Interviewer: The starting design is a 78-residue minibinder against Ubiquitin-like protein 5.

Target sequence: MRHGYGSAEDNNTRHRFYGDEHRELSRRFQLVKKIHQSWATFNYTMIEVICNDRLGKKVRVKCNSEDTIGDLKKLIAAQTGTRYDKIVLKKWYTIFKDHVSLGDYEIHDGMNLELYYQ

Starting binder sequence: SLPRLDMDEAMEAMNQEIADFSSGVEADDTRGLKSLRRRVGITMKRAAIYPGALKVLRELYQAISEAIAELDEEAANA

This is the structural model for those sequences.
């Protein structure tokens, strides 16, 4: 034993500390990756729908394809100061039902919907 | 009248928080995670009327909480 205690020369301590640093870096990298994947998934599913009322006003609403028509009506109501239960959304021959998702109706980004108030 | 949450504003704020966390160099394993989780919680409150965003943010909040708990357990066993 040439010298007493010294952290820089303890191979067992260095190996254990190096192993801990590798786990920490891998753990942080995995968390960052999961954060980015979760947020990227949300951004990919975000769409903007354009609701056209009878007065010619356009209400542009950011929403998610997983949202229901009922959810979209609530977003429109919040944005316009109206009652969501008075809102009817339709496109051509289809009156959209509250419990169905935007994705199930194949409502895509940039689609124009017809907005009526009962 | 009450101000309305702009989803673009919420998304932009969250993008910035994720970027700040990703670029950070930290000696304290849980400090940055706790800061990010707090920002997620604030964003959840602002995004409460957006079910899709709220679902993603809840999942993120939980994942960060689990990471904090794991690091705290590792520190206690060290």
């Amino acid at each position: 034993m040439r010298h007493g205690y010294g952290s820089a020369e303890d191979n067992n301590t260095r190996h254990r500390f190096y192993g801990d640093e590798h786990r920490e870096l891998s753990r942080r990298f995995q968390l960052v990756k999961k954060i980015h994947q979760s947020w990227a998934t949300f951004n990919y599913t975000m769409i903007e729908v354009i609701c056209n009322d009878r007065l010619g006003k356009k209400v542009r609403v950011k929403c998610n394809s997983e949202d229901t028509i009922g959810d979209l009506k609530k977003l429109i109501a919040a944005q316009t100061g109206t009652r969501y239960d008075k809102i009817v959304l339709k496109k051509w021959y289809t009156i959209f039902k509250d419990h169905v998702s935007l994705g199930d109706y194949e409502i895509h980004d940039g689609m124009n919907l017809e907005l009526y108030y009962q | 009248s009450l101000p309305r949450l702009d989803m673009d504003e919420a998304m932009e704020a969250m993008n910035q928080e994720i970027a700040d966390f990703s670029s950070g160099v930290e000696a304290d394993d849980t400090r940055g995670l706790k800061s990010l989780r707090r920002r997620v919680g604030i964003t959840m409150k602002r995004a409460a009327i957006y079910p899709g965003a709220l679902k993603v943010l809840r999942e993120l909040y939980q994942a960060i909480s689990e990471a904090i708990a794991e690091l705290d357990e590792e520190a206690a066993n060290a």

How does it sit on the target?

Designer: This helical binder has no reliable placement, so its contacts cannot be assigned. All structures and binding changes here come from computation, not measurement.

Interviewer: With that as the baseline, our running best, what do the binder mutations M11->L/S22->W do?

Designer: The design ranks worse. Both sit in helix 1, adding a branched side chain and a bulky ring. Neither version has a dependable pose, so contacts cannot explain the drop.

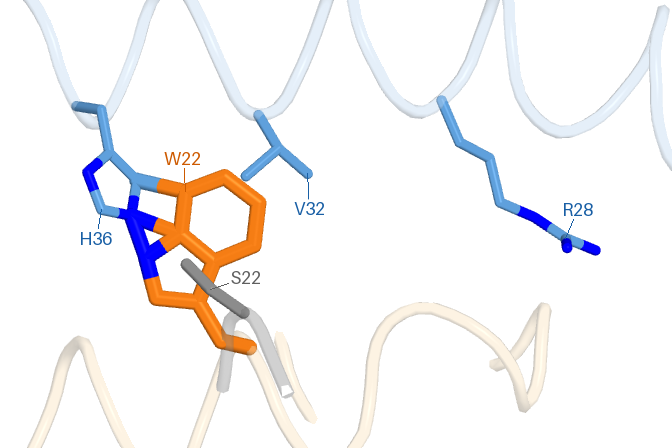
S22->W near target R28, V32 and H36, with the old side chain gray, the new one orange and target residues blue. Here and below, any dashes link polar atoms that lie close in one sampled model; the text counts only contacts that most of the models share.

Interviewer: What about D8->N/L71->M?

Designer: The pair is predicted to be neutral and is not kept. Helix 1 loses a charge and helix 3 gains a more flexible side chain, but the placement stays uncertain.

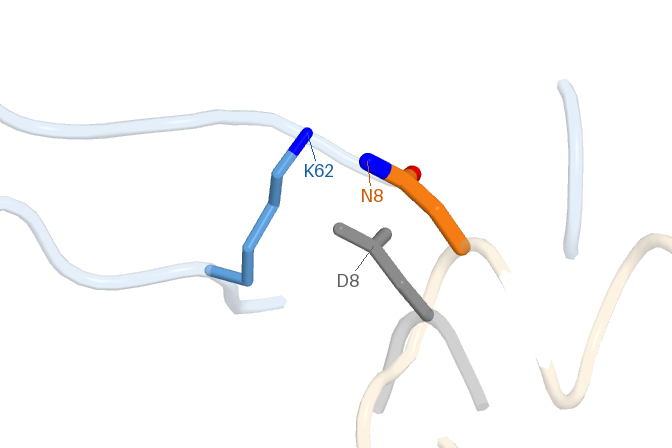
D8->N beside target K62.

Interviewer: And G52->T, in helix 3?

Designer: It is predicted to stabilize the complex and becomes the baseline. The binder now takes a defined position, with T52 resting against target F42 and N64 and hydrogen bonding to target D67. Threonine offers a methyl and a hydroxyl, both absent from glycine, which plausibly suit this partly aromatic, partly polar patch.

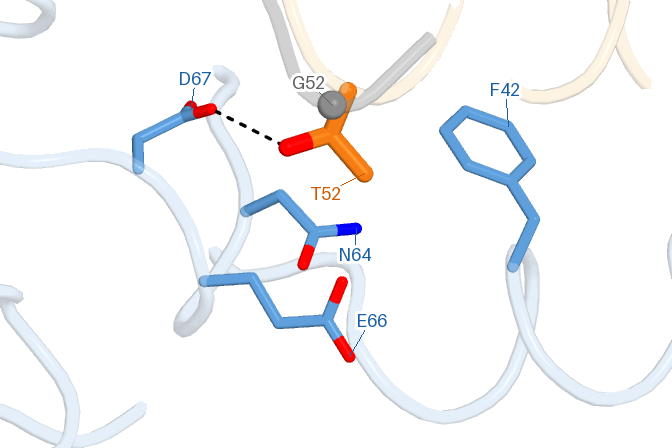
G52->T among target F42, N64, E66 and D67.

Interviewer: How does N15->R/T52->Q fare?

Designer: It scores below the baseline. Binder N15, in helix 1, normally hydrogen bonds to target W39, while T52 bonds to target D67. With the replacements, the pose becomes uncertain. The longer side chains may overshoot those partners, though either mutation could be responsible.

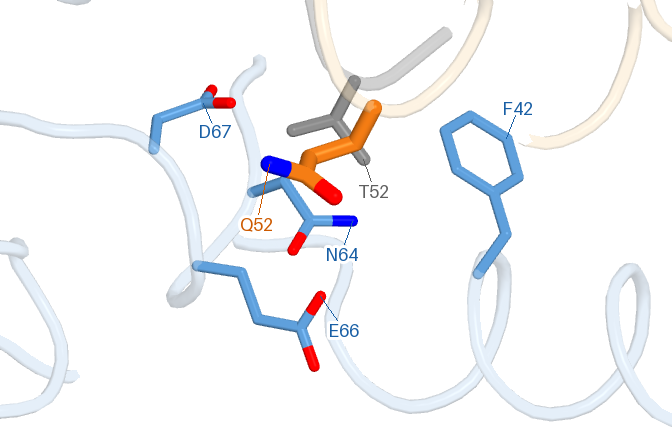
T52->Q with target F42, N64, E66 and D67.

Interviewer: What happens with D8->G/F21->A, in helix 1?

Designer: The design ranks about level, so the baseline stays. Binder position 8 loses its salt bridge to target K62, and position 21 its contacts with target R28 and V32. The binder shifts, bringing its M11 against target K62 and its N15 against target W39, which may compensate.

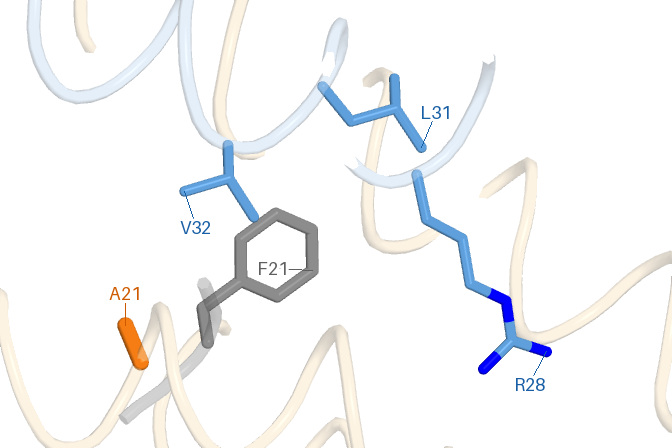
F21->A near target R28, L31 and V32.

Interviewer: And A53->V?

Designer: That is predicted to be strongly deleterious. Binder A53, in helix 3, lies against target F42, and with valine no clear pose remains. The space beside that ring probably fits a methyl but not a branched side chain.

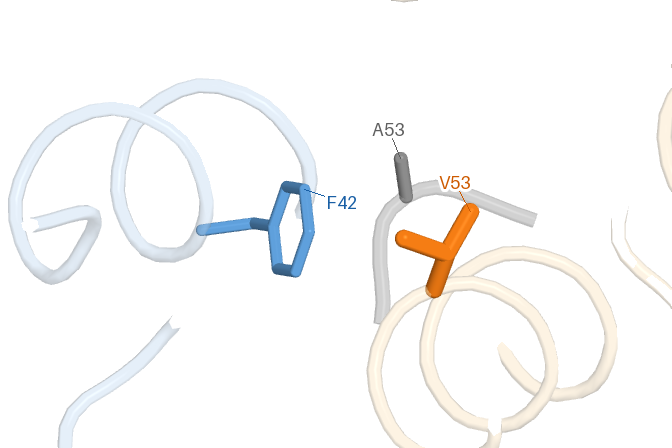
A53->V beside target F42.

Interviewer: What does M14->L/A67->L do?

Designer: It ranks worse. In the baseline, M14 in helix 1 touches target W39, and A67 in helix 3 touches target R27. The mutant cannot be placed reliably. Leucine keeps both sites hydrophobic, so shape may be the problem at either.

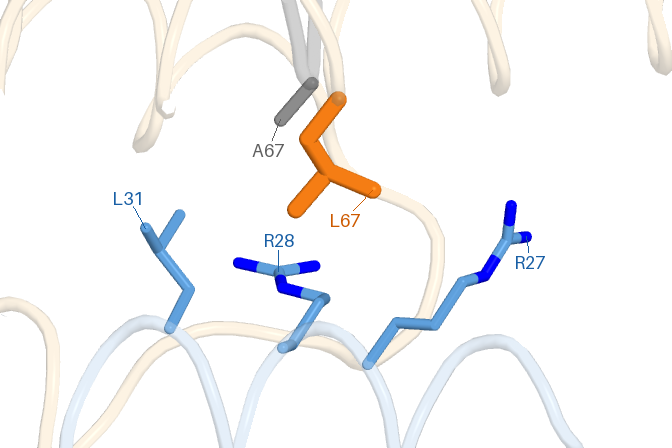
A67->L near target R27, R28 and L31.

Interviewer: How about R4->T/S22->W?

Designer: This pair is predicted to destabilize the complex. Binder R4, in a loop, has no lasting partner, whereas S22 hydrogen bonds to target H36. The mutant's pose is unresolved. Both designs containing W22 fall behind, suggesting crowding, but neither isolates it.

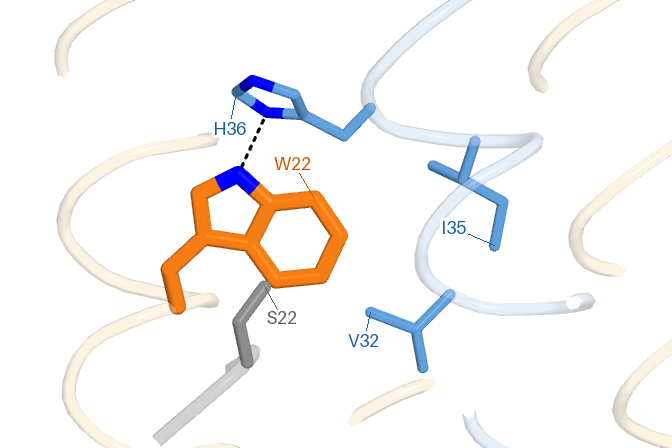
S22->W near target V32, I35 and H36.

Interviewer: And the loop mutation I49->P?

Designer: It scores about the same and is not adopted. Isoleucine leans on target L75 while proline only grazes it, so close contact from this position seems dispensable.

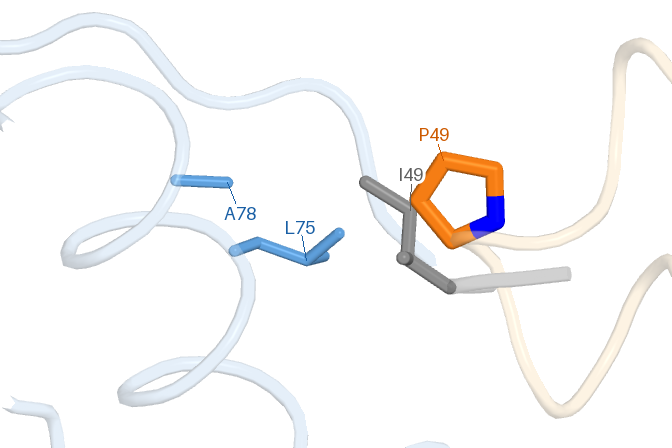
I49->P near target L75 and A78.

Interviewer: What about L71->A?

Designer: The prediction is neutral, leaving the baseline unchanged. Shortening this helix 3 residue removes its contact with target R27, and binder E70 loses its salt bridge to that arginine. Neither appears to contribute much.

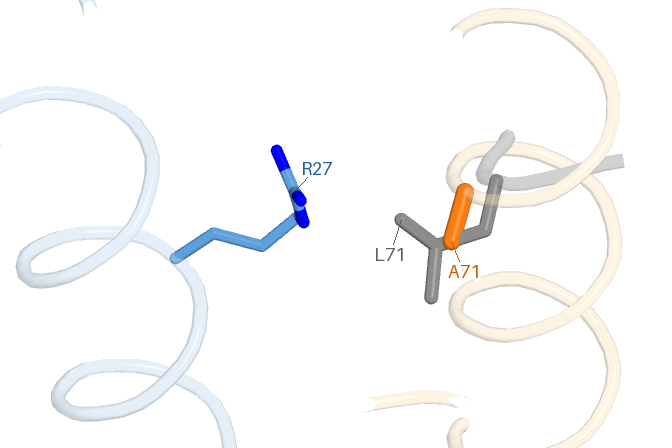
L71->A beside target R27.

Interviewer: And E70->A?

Designer: It ranks alongside the baseline, which stays. Alanine removes the salt bridge to target R27 directly. Surface charge pairs often yield little because water competes for them, which may apply here.

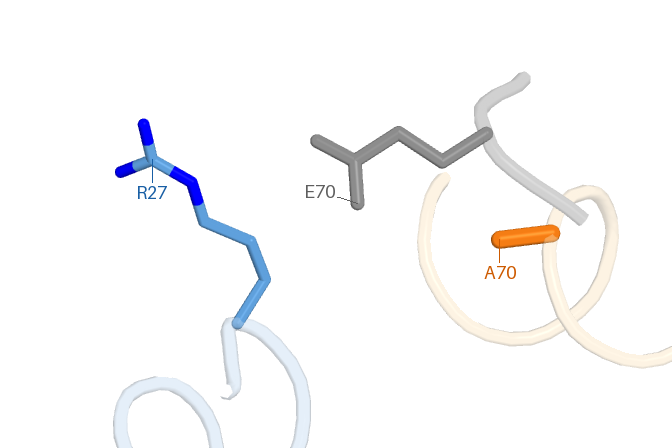
E70->A beside target R27.

Interviewer: What comes of N15->R/T52->G?

Designer: The design scores far below the baseline. The side chains that bond to target W39 and D67 are both replaced, and the placement becomes unclear. Returning to glycine undoes the earlier gain, and arginine may add to the cost.

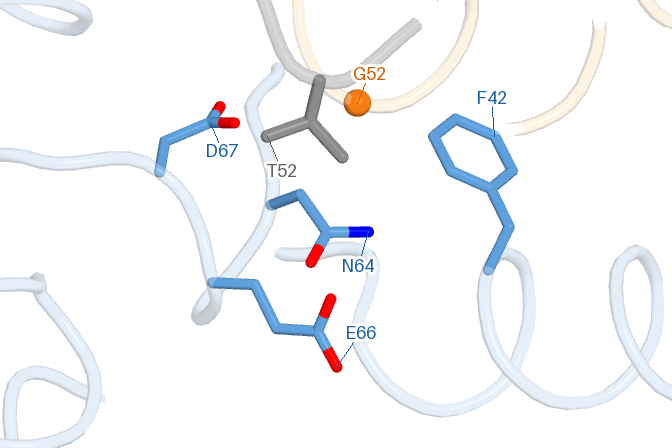
T52->G among target F42, N64, E66 and D67.

Interviewer: And N15->W/Y50->L?

Designer: It ranks far worse. Binder N15 bonds to target W39 in the baseline, and loop residue Y50 rests on target L75. The mutant has no trustworthy pose. Bulk at 15 or the missing ring at 50 could each be responsible.

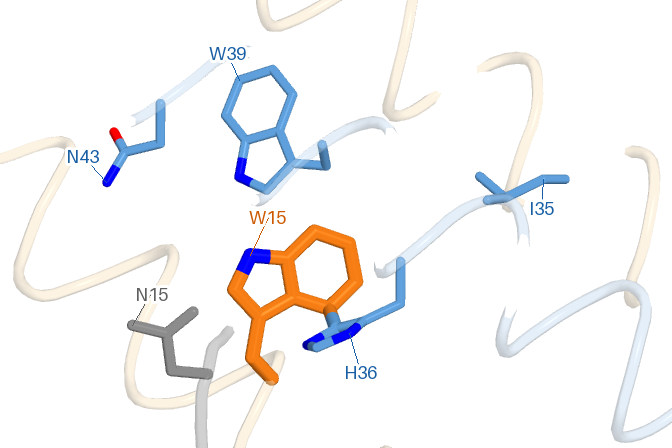
N15->W near target I35, H36, W39 and N43.

Interviewer: What about N15->I alone?

Designer: It is predicted to be deleterious. Isoleucine is close to asparagine in size, but its side chain cannot hydrogen bond to target W39, and the pose becomes uncertain. Together with the arginine and tryptophan designs, this suggests a preference for a compact polar residue.

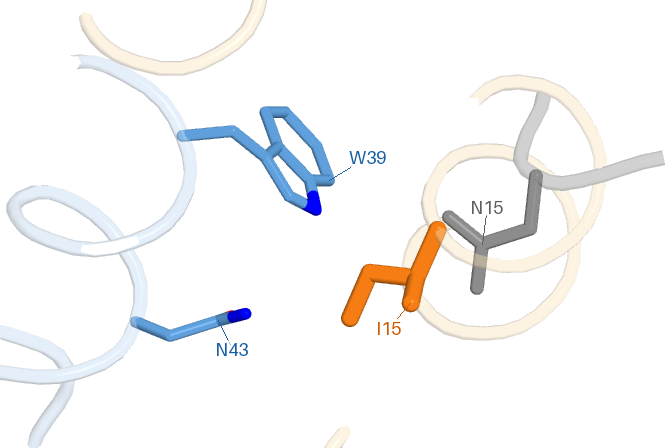
N15->I beside target W39 and N43.

Interviewer: How does M7->T/I64->Y compare?

Designer: It scores below the baseline. Position 7, in helix 1, loses touch with target F42, while position 64, in helix 3, moves from target L31 to V32. The binder shifts, gaining some contacts but separating its I18 from target I35 and its E74 from target R27. The new fit may be poorer, though the mutations' effects cannot be separated.

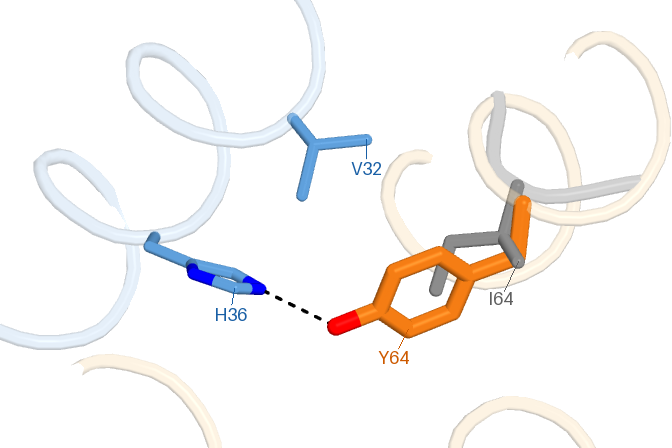
I64->Y near target V32 and H36, with the old binder overlaid on the new pose.

Interviewer: What about S23->R/Y61->R?

Designer: The pair is predicted to be strongly beneficial and becomes the baseline. Neither position 23 in helix 1 nor 61 in helix 3 holds a target contact, before or after. The pose shifts, so binder D8, N15 and F21 newly nestle against target K62, W39 and I35, respectively. Meanwhile, binder M11 leaves target N43, binder L57 leaves target W39, and binder E70 loses its salt bridge to target R27. The benefit may be indirect, but the contacts do not establish its cause or which arginine matters.

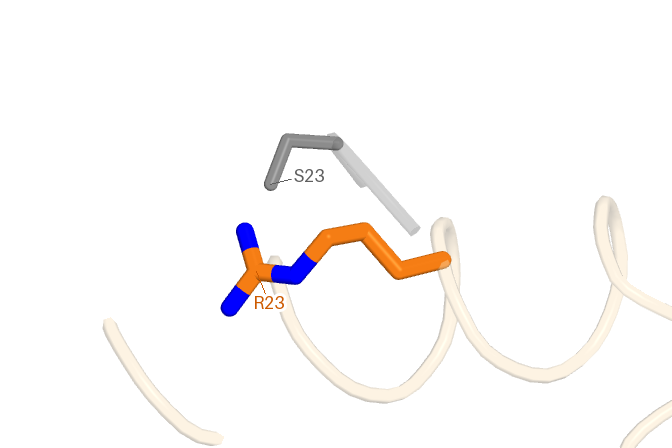
S23->R, with the old binder overlaid on the new pose and no target residue close enough to draw.

Interviewer: And R4->Q/L71->F?

Designer: That design ranks far worse than the new baseline. Binder R4 only brushes target A78, whereas Q4 settles against target V61 and K62. Binder L71 touches target R28, but F71 finds no regular partner. As the pose shifts, binder M7 comes away from target M46 and K62, and binder D8 loses its packing against that lysine. These losses may explain the drop, with either mutation as the trigger.

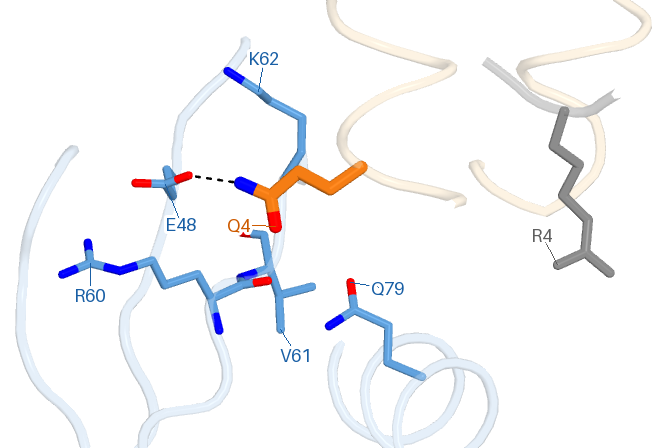
R4->Q near target E48, R60, V61, K62 and Q79, with the old binder overlaid on the new pose.

Interviewer: Which design is best overall?

Designer: The one carrying S23->R/G52->T/Y61->R, which scores far above the start and has a confidently predicted interface.

Its sequence: SLPRLDMDEAMEAMNQEIADFSRGVEADDTRGLKSLRRRVGITMKRAAIYPTALKVLRELRQAISEAIAELDEEAANA

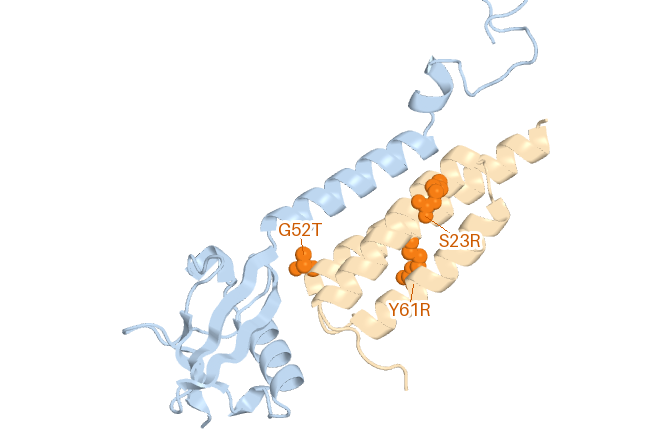
The final complex, with the target pale blue, the binder pale orange and side chains that differ from the start as orange spheres.

Interviewer: What does this target want from a binder?

Designer: The predictions favor a hydrophobic face spread over helices 1 and 3. Binder M7, M11, M14, I18, F21 and V25 cover a target surface that includes V32, I35, W39, F42 and M46. Binder A53 and V56 also meet target F42, while binder L60 and A63 meet target I35.

The clearest preferences are threonine at binder position 52, bonding to target D67, asparagine at 15, bonding to target W39, and a small residue at 53. Arginines at 23 and 61 are favored as a pair, despite lacking direct contacts. Acidic binder residues D28, E66, E70 and E74 face the target's R23, R27 and R28 patch, although E70 appears dispensable in the earlier pose.

The predictions argue against glycine at 52, valine at 53 and isoleucine at 15. Less certainly, since those mutations come only in pairs, they also disfavor bulky side chains at 15 and 22.